The target is a DUF1330 domain-containing protein from Alphaproteobacteria.

Target sequence: MKNAVEPNEAQMQGFMELGDAPVSMLNLLKFRKTAAYPDGRDADISGKEAYFRYAIPMTKLVMDAGGTLDFSGDALPLLIGELDEAWDMVAIMTYPSPKTLAEISLTPEFQEIAVHRKAGLEGQLLIPCRMPSA

Starting minibinder sequence: MMEEMIKKAFDEAKEIVEEVKEEKGLDDLSPNIVRSSANLLSSVLFELMEKNGDPEISEKIEEKLYELAAEMLKTKKEYSLSEIKKKLIEALNQ

The two are predicted to dock like this:
Amino acid sequence: MKNAVEPNEAQMQGFMELGDAPVSMLNLLKFRKTAAYPDGRDADISGKEAYFRYAIPMTKLVMDAGGTLDFSGDALPLLIGELDEAWDMVAIMTYPSPKTLAEISLTPEFQEIAVHRKAGLEGQLLIPCRMPSA
Amino acid sequence: MMEEMIKKAFDEAKEIVEEVKEEKGLDDLSPNIVRSSANLLSSVLFELMEKNGDPEISEKIEEKLYELAAEMLKTKKEYSLSEIKKKLIEALNQ
């Protein structure tokens, strides 16, 4: 398994092809030990603290767009399995559609906070999930 | 719940910033300055609510956050998270 910060082109294209239905995004997050801003500010702040400068306003953007924060918690030691890299936190956010997430990412509001995500996040897996149809 | 706490932190931060803007007559501020100030304060409020959730501390903190918001909006200076946390800790110890 290999964490990343950004989707590649194929992953983004596949995500946009999922269709207009609610999608729950499973975030498996690995934070930097210390914040890594481009201008060197806040070097005495943890990566998690920097990431939350993104996560708090991002959650508000998601809720305003009709989404929800369904789960957020610390990742505890694995009960089953093996990983090369452990994650620090798990979060699940549900969007009305994949298009909703894409539209949020293009807003000025998102672009202003994106620097905090990059400063705090070492890497992640981001897994789109759907409940089965009734 | 985490979701309700985030909404409360953001709503309170936005209220503080808007009250300061109106009280100080800062009608010409760009929307991104107002928004970035609210975002910073909401992050600080959420952290305090998560750790303490204490209305008594919140009253002292709210007064200090009004002062910090006024300084940020007047100077248009983006404070670091480290600076805000230090100022709040000092205020709580008085």

Every structure and outcome here reflects a computed prediction of the interface, not a laboratory measurement.

## Variant 1

In the starting binder, our first baseline, Met2 rests against target Leu69 and Ser72, while Leu81 touches target Arg53 and makes a backbone hydrogen bond to target Asp42. What happens with Met2Phe and Leu81His?

Result: The pair is predicted to impair binding. The binder cannot be placed reliably, and neither substitution can be blamed alone.

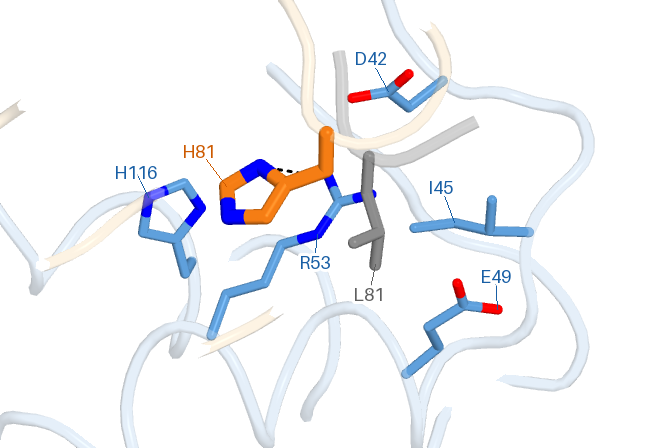
Leu81His is shown near target Asp42, Ile45, Glu49 and Arg53, with the old side chain gray, the new one orange and target residues blue. Only one of the repeated predictions is pictured each time, with dashes for its possible hydrogen bonds; some don't hold up in repeat predictions, and the text doesn't count them.

## Variant 2

Binder Arg35 lies against target Glu109 and forms a salt bridge with target Glu112. How does Arg35Phe fare together with Leu81Tyr, beside target Asp42 and Arg53?

Result: The modelled interface deteriorates, and its geometry becomes uncertain. Losing a positive charge beside two glutamates is a plausible cause, though the substitutions are not separated here.

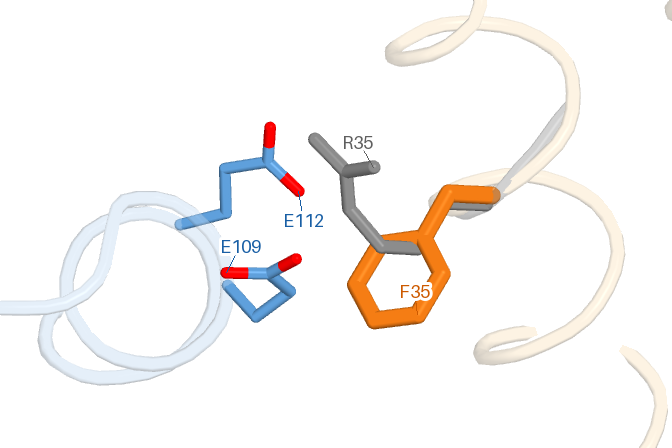
Arg35Phe is overlaid on the baseline pose, beside target Glu109 and Glu112.

## Variant 3

Binder Leu40 and Leu81 both contact target Arg53. What follows from Leu40Gly and Leu81Ile?

Result: This combination is predicted to be harmful, with no dependable arrangement to inspect. Glycine removes a side chain and tends to loosen helices, while isoleucine branches closer to the backbone; either could matter.

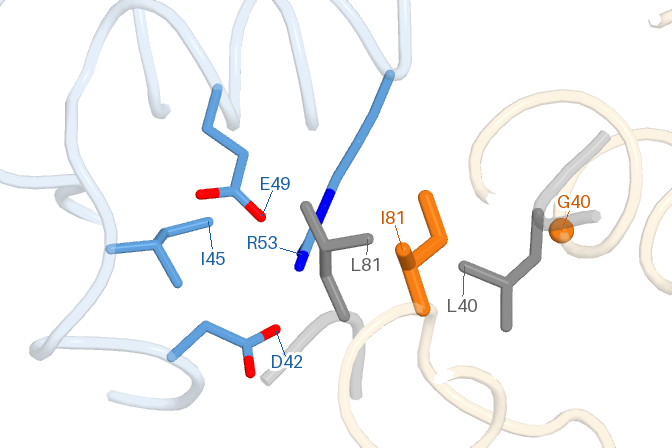
Leu81Ile and Leu40Gly appear with target Asp42, Ile45, Glu49 and Arg53.

## Variant 4

Glu3, in the binder's first helix, touches target Met63. What if Glu3Pro accompanies Leu81Phe, next to target Asp42 and Arg53?

Result: The substitutions are predicted to be damaging. The new contacts are too uncertain to explain why, or to show which substitution is responsible.

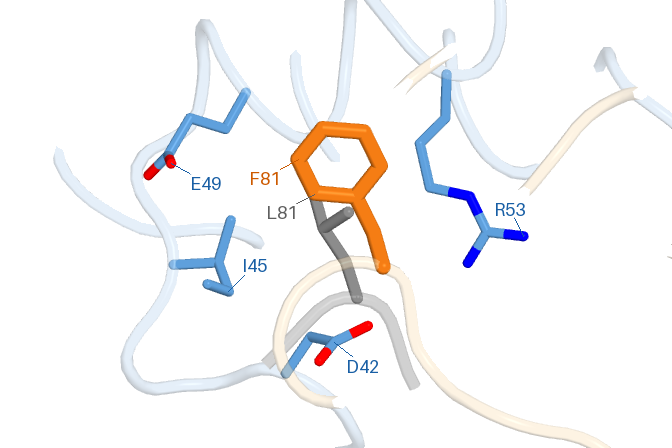
Leu81Phe is overlaid on the baseline pose, among target Asp42, Ile45, Glu49 and Arg53.

## Variant 5

Arg35Leu puts a nonpolar side chain where the binder's arginine meets target Glu109 and Glu112. What does it do alone?

Result: Leucine is predicted to impair binding. Although the binder's placement is unresolved, this single substitution suggests that the acidic patch needs arginine's charge or reach.

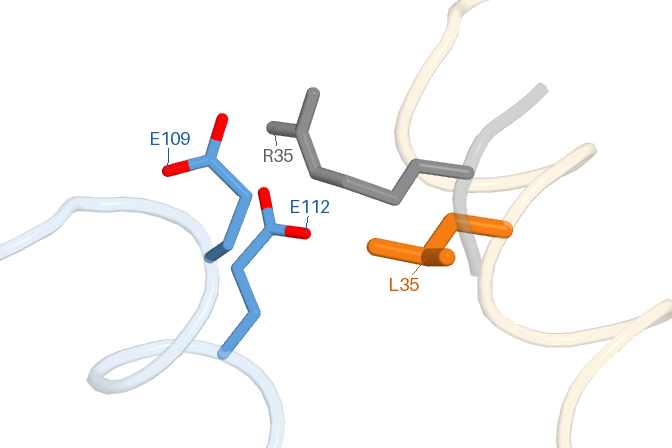
Arg35Leu is shown with target Glu109 and Glu112.

## Variant 6

In the binder's second helix, Leu40 touches target Arg53, and Glu47 sits near the similarly charged target Glu49. How do Leu40Val and Glu47Ser affect the interface?

Result: Together they are predicted to be harmful, and no trustworthy pose emerges. Valine and serine are shorter and less suited to helices than the residues they replace, which may outweigh any relief of repulsion.

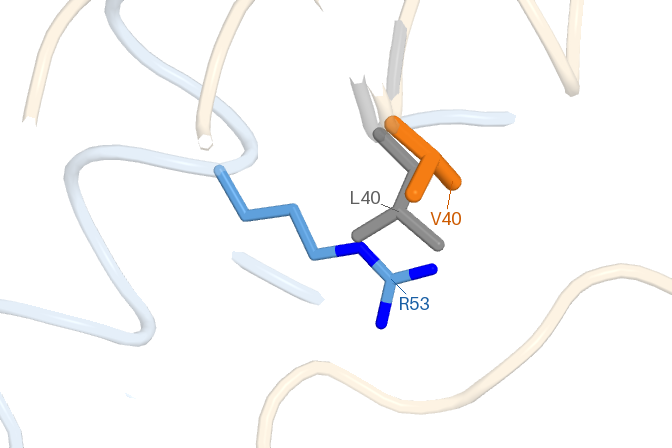
Leu40Val appears beside target Arg53.

## Variant 7

Arg35His offers target Glu109 and Glu112 a polar ring in place of the binder's arginine. How does that exchange fare?

Result: The modelled interface deteriorates, leaving the binder's position in doubt. Histidine is shorter and mostly uncharged at neutral pH, so, like leucine and phenylalanine, it probably cannot replace the salt bridge.

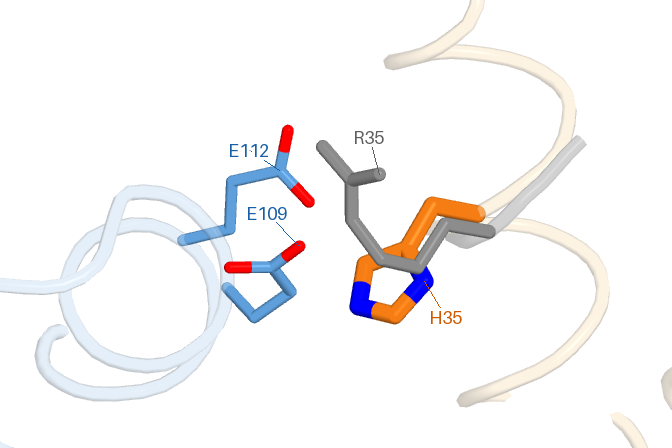
Arg35His is drawn with target Glu109 and Glu112.

## Variant 8

Binder Glu3 lies against target Met63. What is the effect of Glu3Leu?

Result: It is predicted to improve binding greatly, and this variant becomes the baseline. Leu3 keeps the contact with target Met63, which binder Lys7 now also touches, and binder Leu81 reaches target Ile45. A nonpolar, helix-friendly leucine likely suits the oily methionine better than a carboxylate, which is costly to shield from water.

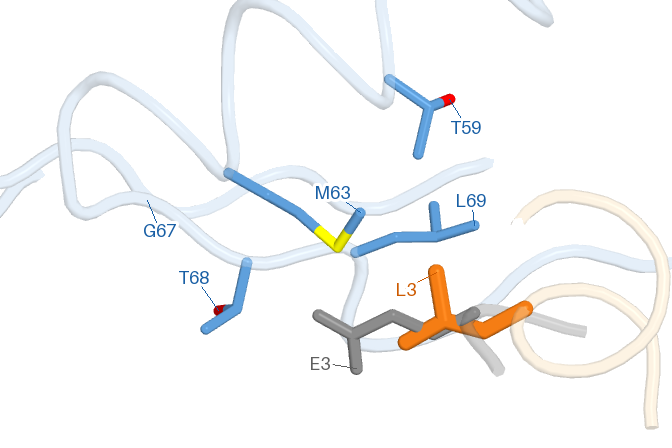
Glu3Leu is shown among target Thr59, Met63 and Leu69.

## Variant 9

Binder Phe10 touches target Lys60, while binder Leu81 meets target Asp42, Ile45 and Arg53. What comes of Phe10Tyr and Leu81Tyr?

Result: The modelled interface improves, and both substitutions join the baseline. Tyr10 spans target Ile56, Pro57 and Lys60; Tyr81 keeps leucine's contacts and adds target Glu49. Meanwhile, binder Leu40 and Glu78 lose target Arg53, and binder Ser80 loses its hydrogen bond to target Asp42.

Broader packing by the tyrosines may outweigh those losses, though neither earns the credit alone. Variant 2's setback now looks more attributable to Arg35Phe.

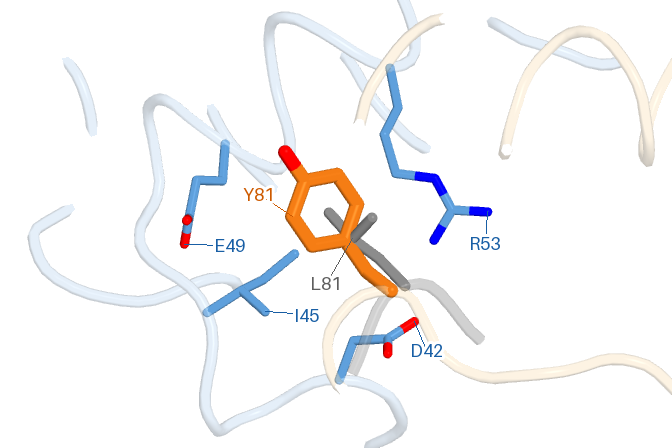
Leu81Tyr appears with target Asp42, Ile45, Glu49 and Arg53.

## Variant 10

In this baseline, binder Glu47 touches target Glu49, and binder loop residue Glu78 forms a salt bridge with target Arg41. What do Glu47Arg and Glu78Gly bring?

Result: They are predicted to be severely damaging, and the binder has no reliable placement. Arginine could in principle attract target Glu49, but glycine removes a salt bridge and may loosen the loop. Their separate effects remain unknown.

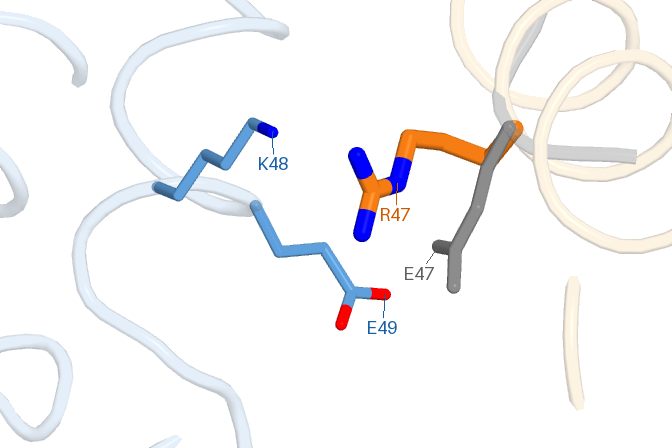
Glu47Arg is shown near target Lys48 and Glu49.

## Variant 11

Glu47Asp shortens the binder's acidic side chain beside target Glu49, and Tyr79Pro replaces a loop residue with no consistent target contact. How does the pair fare?

Result: It is predicted to be advantageous, and both substitutions are carried forward. Asp47 stays near target Glu49 without pressing against it, and Pro79 makes no lasting contact. Binder Lys51 gains a salt bridge to target Glu49, while binder Leu40 and Glu78 regain target Arg53. The shorter acid may ease repulsion, or proline may steady the loop.

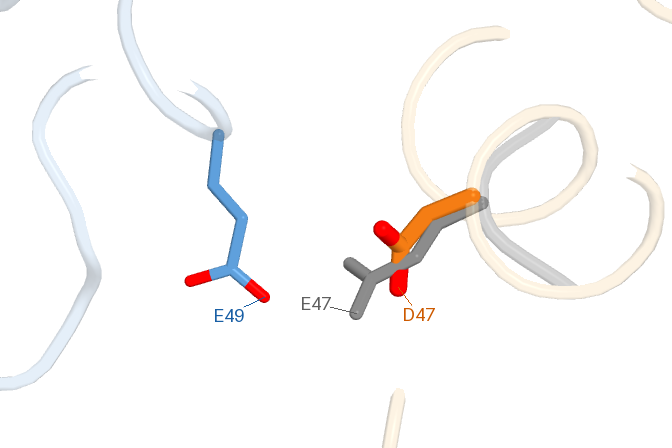
Glu47Asp is drawn beside target Glu49.

## Variant 12

Binder Leu3 now rests on target Leu69, and binder Ile6 on target Ile56 and Thr59. What happens with Leu3Asp and Ile6Ser?

Result: The modelled interface deteriorates sharply. Asp3 still meets target Leu69, but Ser6 only grazes target Ile56. Binder Glu50 loses its salt bridge to target Lys48, although binder Glu78 gains one to target Arg41. Small polar residues probably cover this largely nonpolar surface poorly.

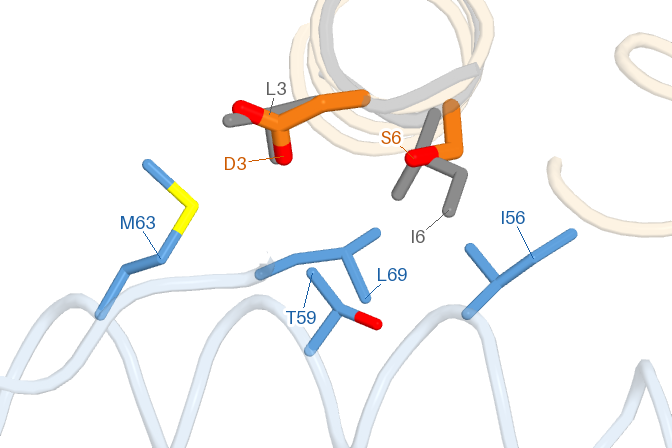
Leu3Asp and Ile6Ser appear with target Ile56, Thr59, Met63 and Leu69.

## Variant 13

Binder Asn32 makes only glancing contact with target Glu112. What does Asn32Glu do?

Result: The substitution is predicted to be tolerated, with about no change, and the baseline keeps asparagine. Glu32 lies against target Glu112, bringing like charges together. Added packing and repulsion may roughly cancel.

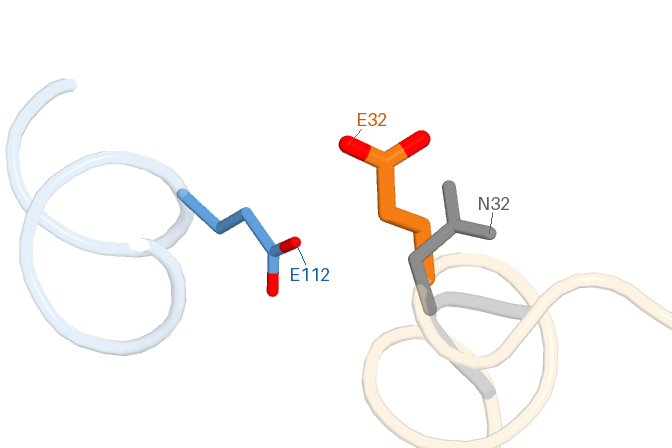
Asn32Glu is shown next to target Glu112.

## Variant 14

Ser80, in the binder loop just before Tyr81, lightly brushes target Asp42. What is the effect of Ser80Asn?

Result: It is predicted to impair binding substantially. Asn80 brushes the same residue, so the local contact does not explain the outcome. Elsewhere, binder Tyr10 loses target Ile56, and binder Leu40 and Glu78 lose target Arg53, perhaps because an altered loop shifts the binder.

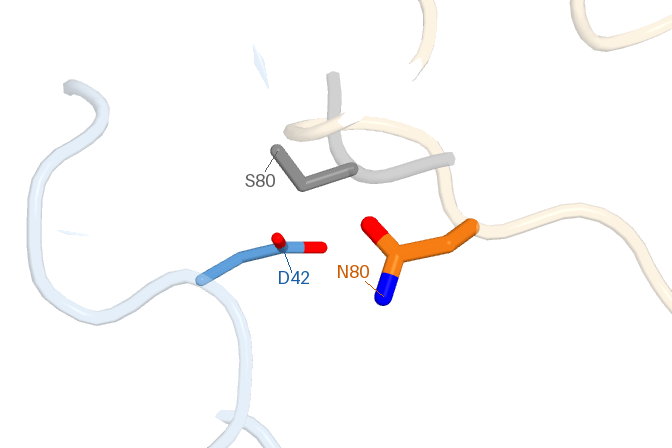
Ser80Asn appears beside target Asp42.

## Variant 15

Binder Ser43 sits against target Arg53, and binder Lys85 forms a salt bridge with target Glu49. How do Ser43Tyr and Lys85His fare?

Result: The pair is predicted to be very harmful, and the new contacts cannot be established. Tyrosine may crowd a space that fits serine, and histidine probably gives up the salt bridge; either could be responsible.

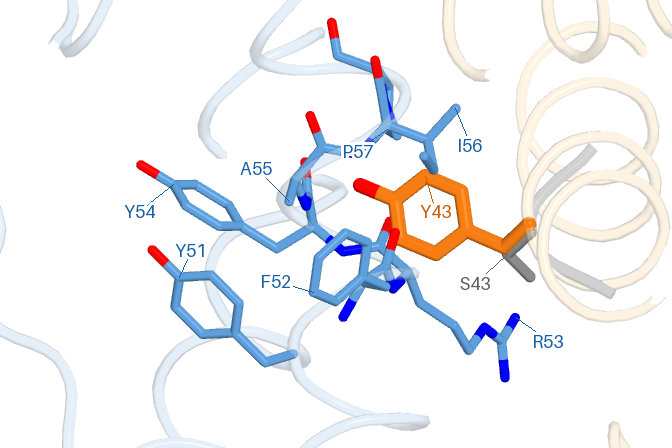
Ser43Tyr is overlaid on the baseline pose, near target Phe52, Arg53, Ile56 and Pro57.

## Variant 16

Binder Tyr81 contacts target Ile45, Glu49 and Arg53, with a backbone hydrogen bond to target Asp42. What happens when Tyr81Leu restores the starting residue?

Result: The modelled interface deteriorates markedly. Leu81 retains target Asp42 and Ile45 but loses Glu49 and Arg53. Binder Tyr10 also loses target Ile56, while binder Ser82 gains a backbone hydrogen bond to target Asp42. This reversal isolates Tyr81's value, which likely comes from its broad ring reaching across the site.

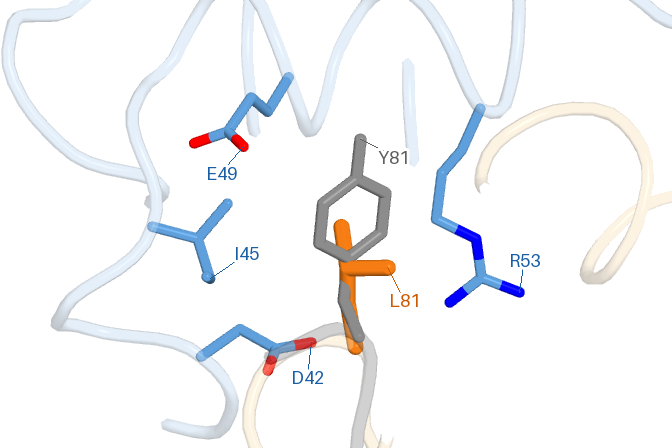
Tyr81Leu is drawn with target Asp42, Ile45, Glu49 and Arg53.

## What the predictions favor

The best design overall is variant 11, carrying Glu3Leu, Phe10Tyr, Glu47Asp, Tyr79Pro and Leu81Tyr. Its interface is confidently modelled, and it is predicted to bind far better than the starting design.

Final sequence: MMLEMIKKAYDEAKEIVEEVKEEKGLDDLSPNIVRSSANLLSSVLFDLMEKNGDPEISEKIEEKLYELAAEMLKTKKEPSYSEIKKKLIEALNQ

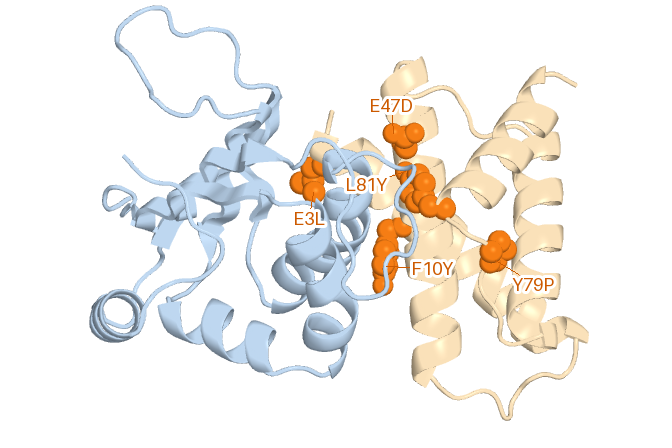
The final complex shows the target in pale blue and the binder in pale orange, with side chains that differ from the start as orange spheres.

On the binder's first helix, the predictions favor nonpolar side chains at positions 3 and 6, facing the target surface around Ile56, Thr59, Met63 and Leu69. Binder Tyr10 and Phe46 extend this packing around target Ile56. At binder position 81, tyrosine is preferred to leucine against target Ile45, Glu49 and Arg53.

Around that packing, the favored design pairs opposite charges: binder Arg35 with target Glu112, binder Lys51 and Lys85 with target Glu49, binder Glu50 with target Lys48, and binder Glu78 with target Arg53. Of these, only Arg35 is tested alone. Binder Asp47 and Pro79 are supported as a pair, and position 32 accepts asparagine or glutamate.

The predictions argue against acids at binder position 3, uncharged replacements for Arg35, and asparagine in place of Ser80. With less certainty, because the substitutions come in pairs, they also discourage shrinking Ile6 or Leu40, enlarging Ser43, and removing the charge of Glu78 or Lys85.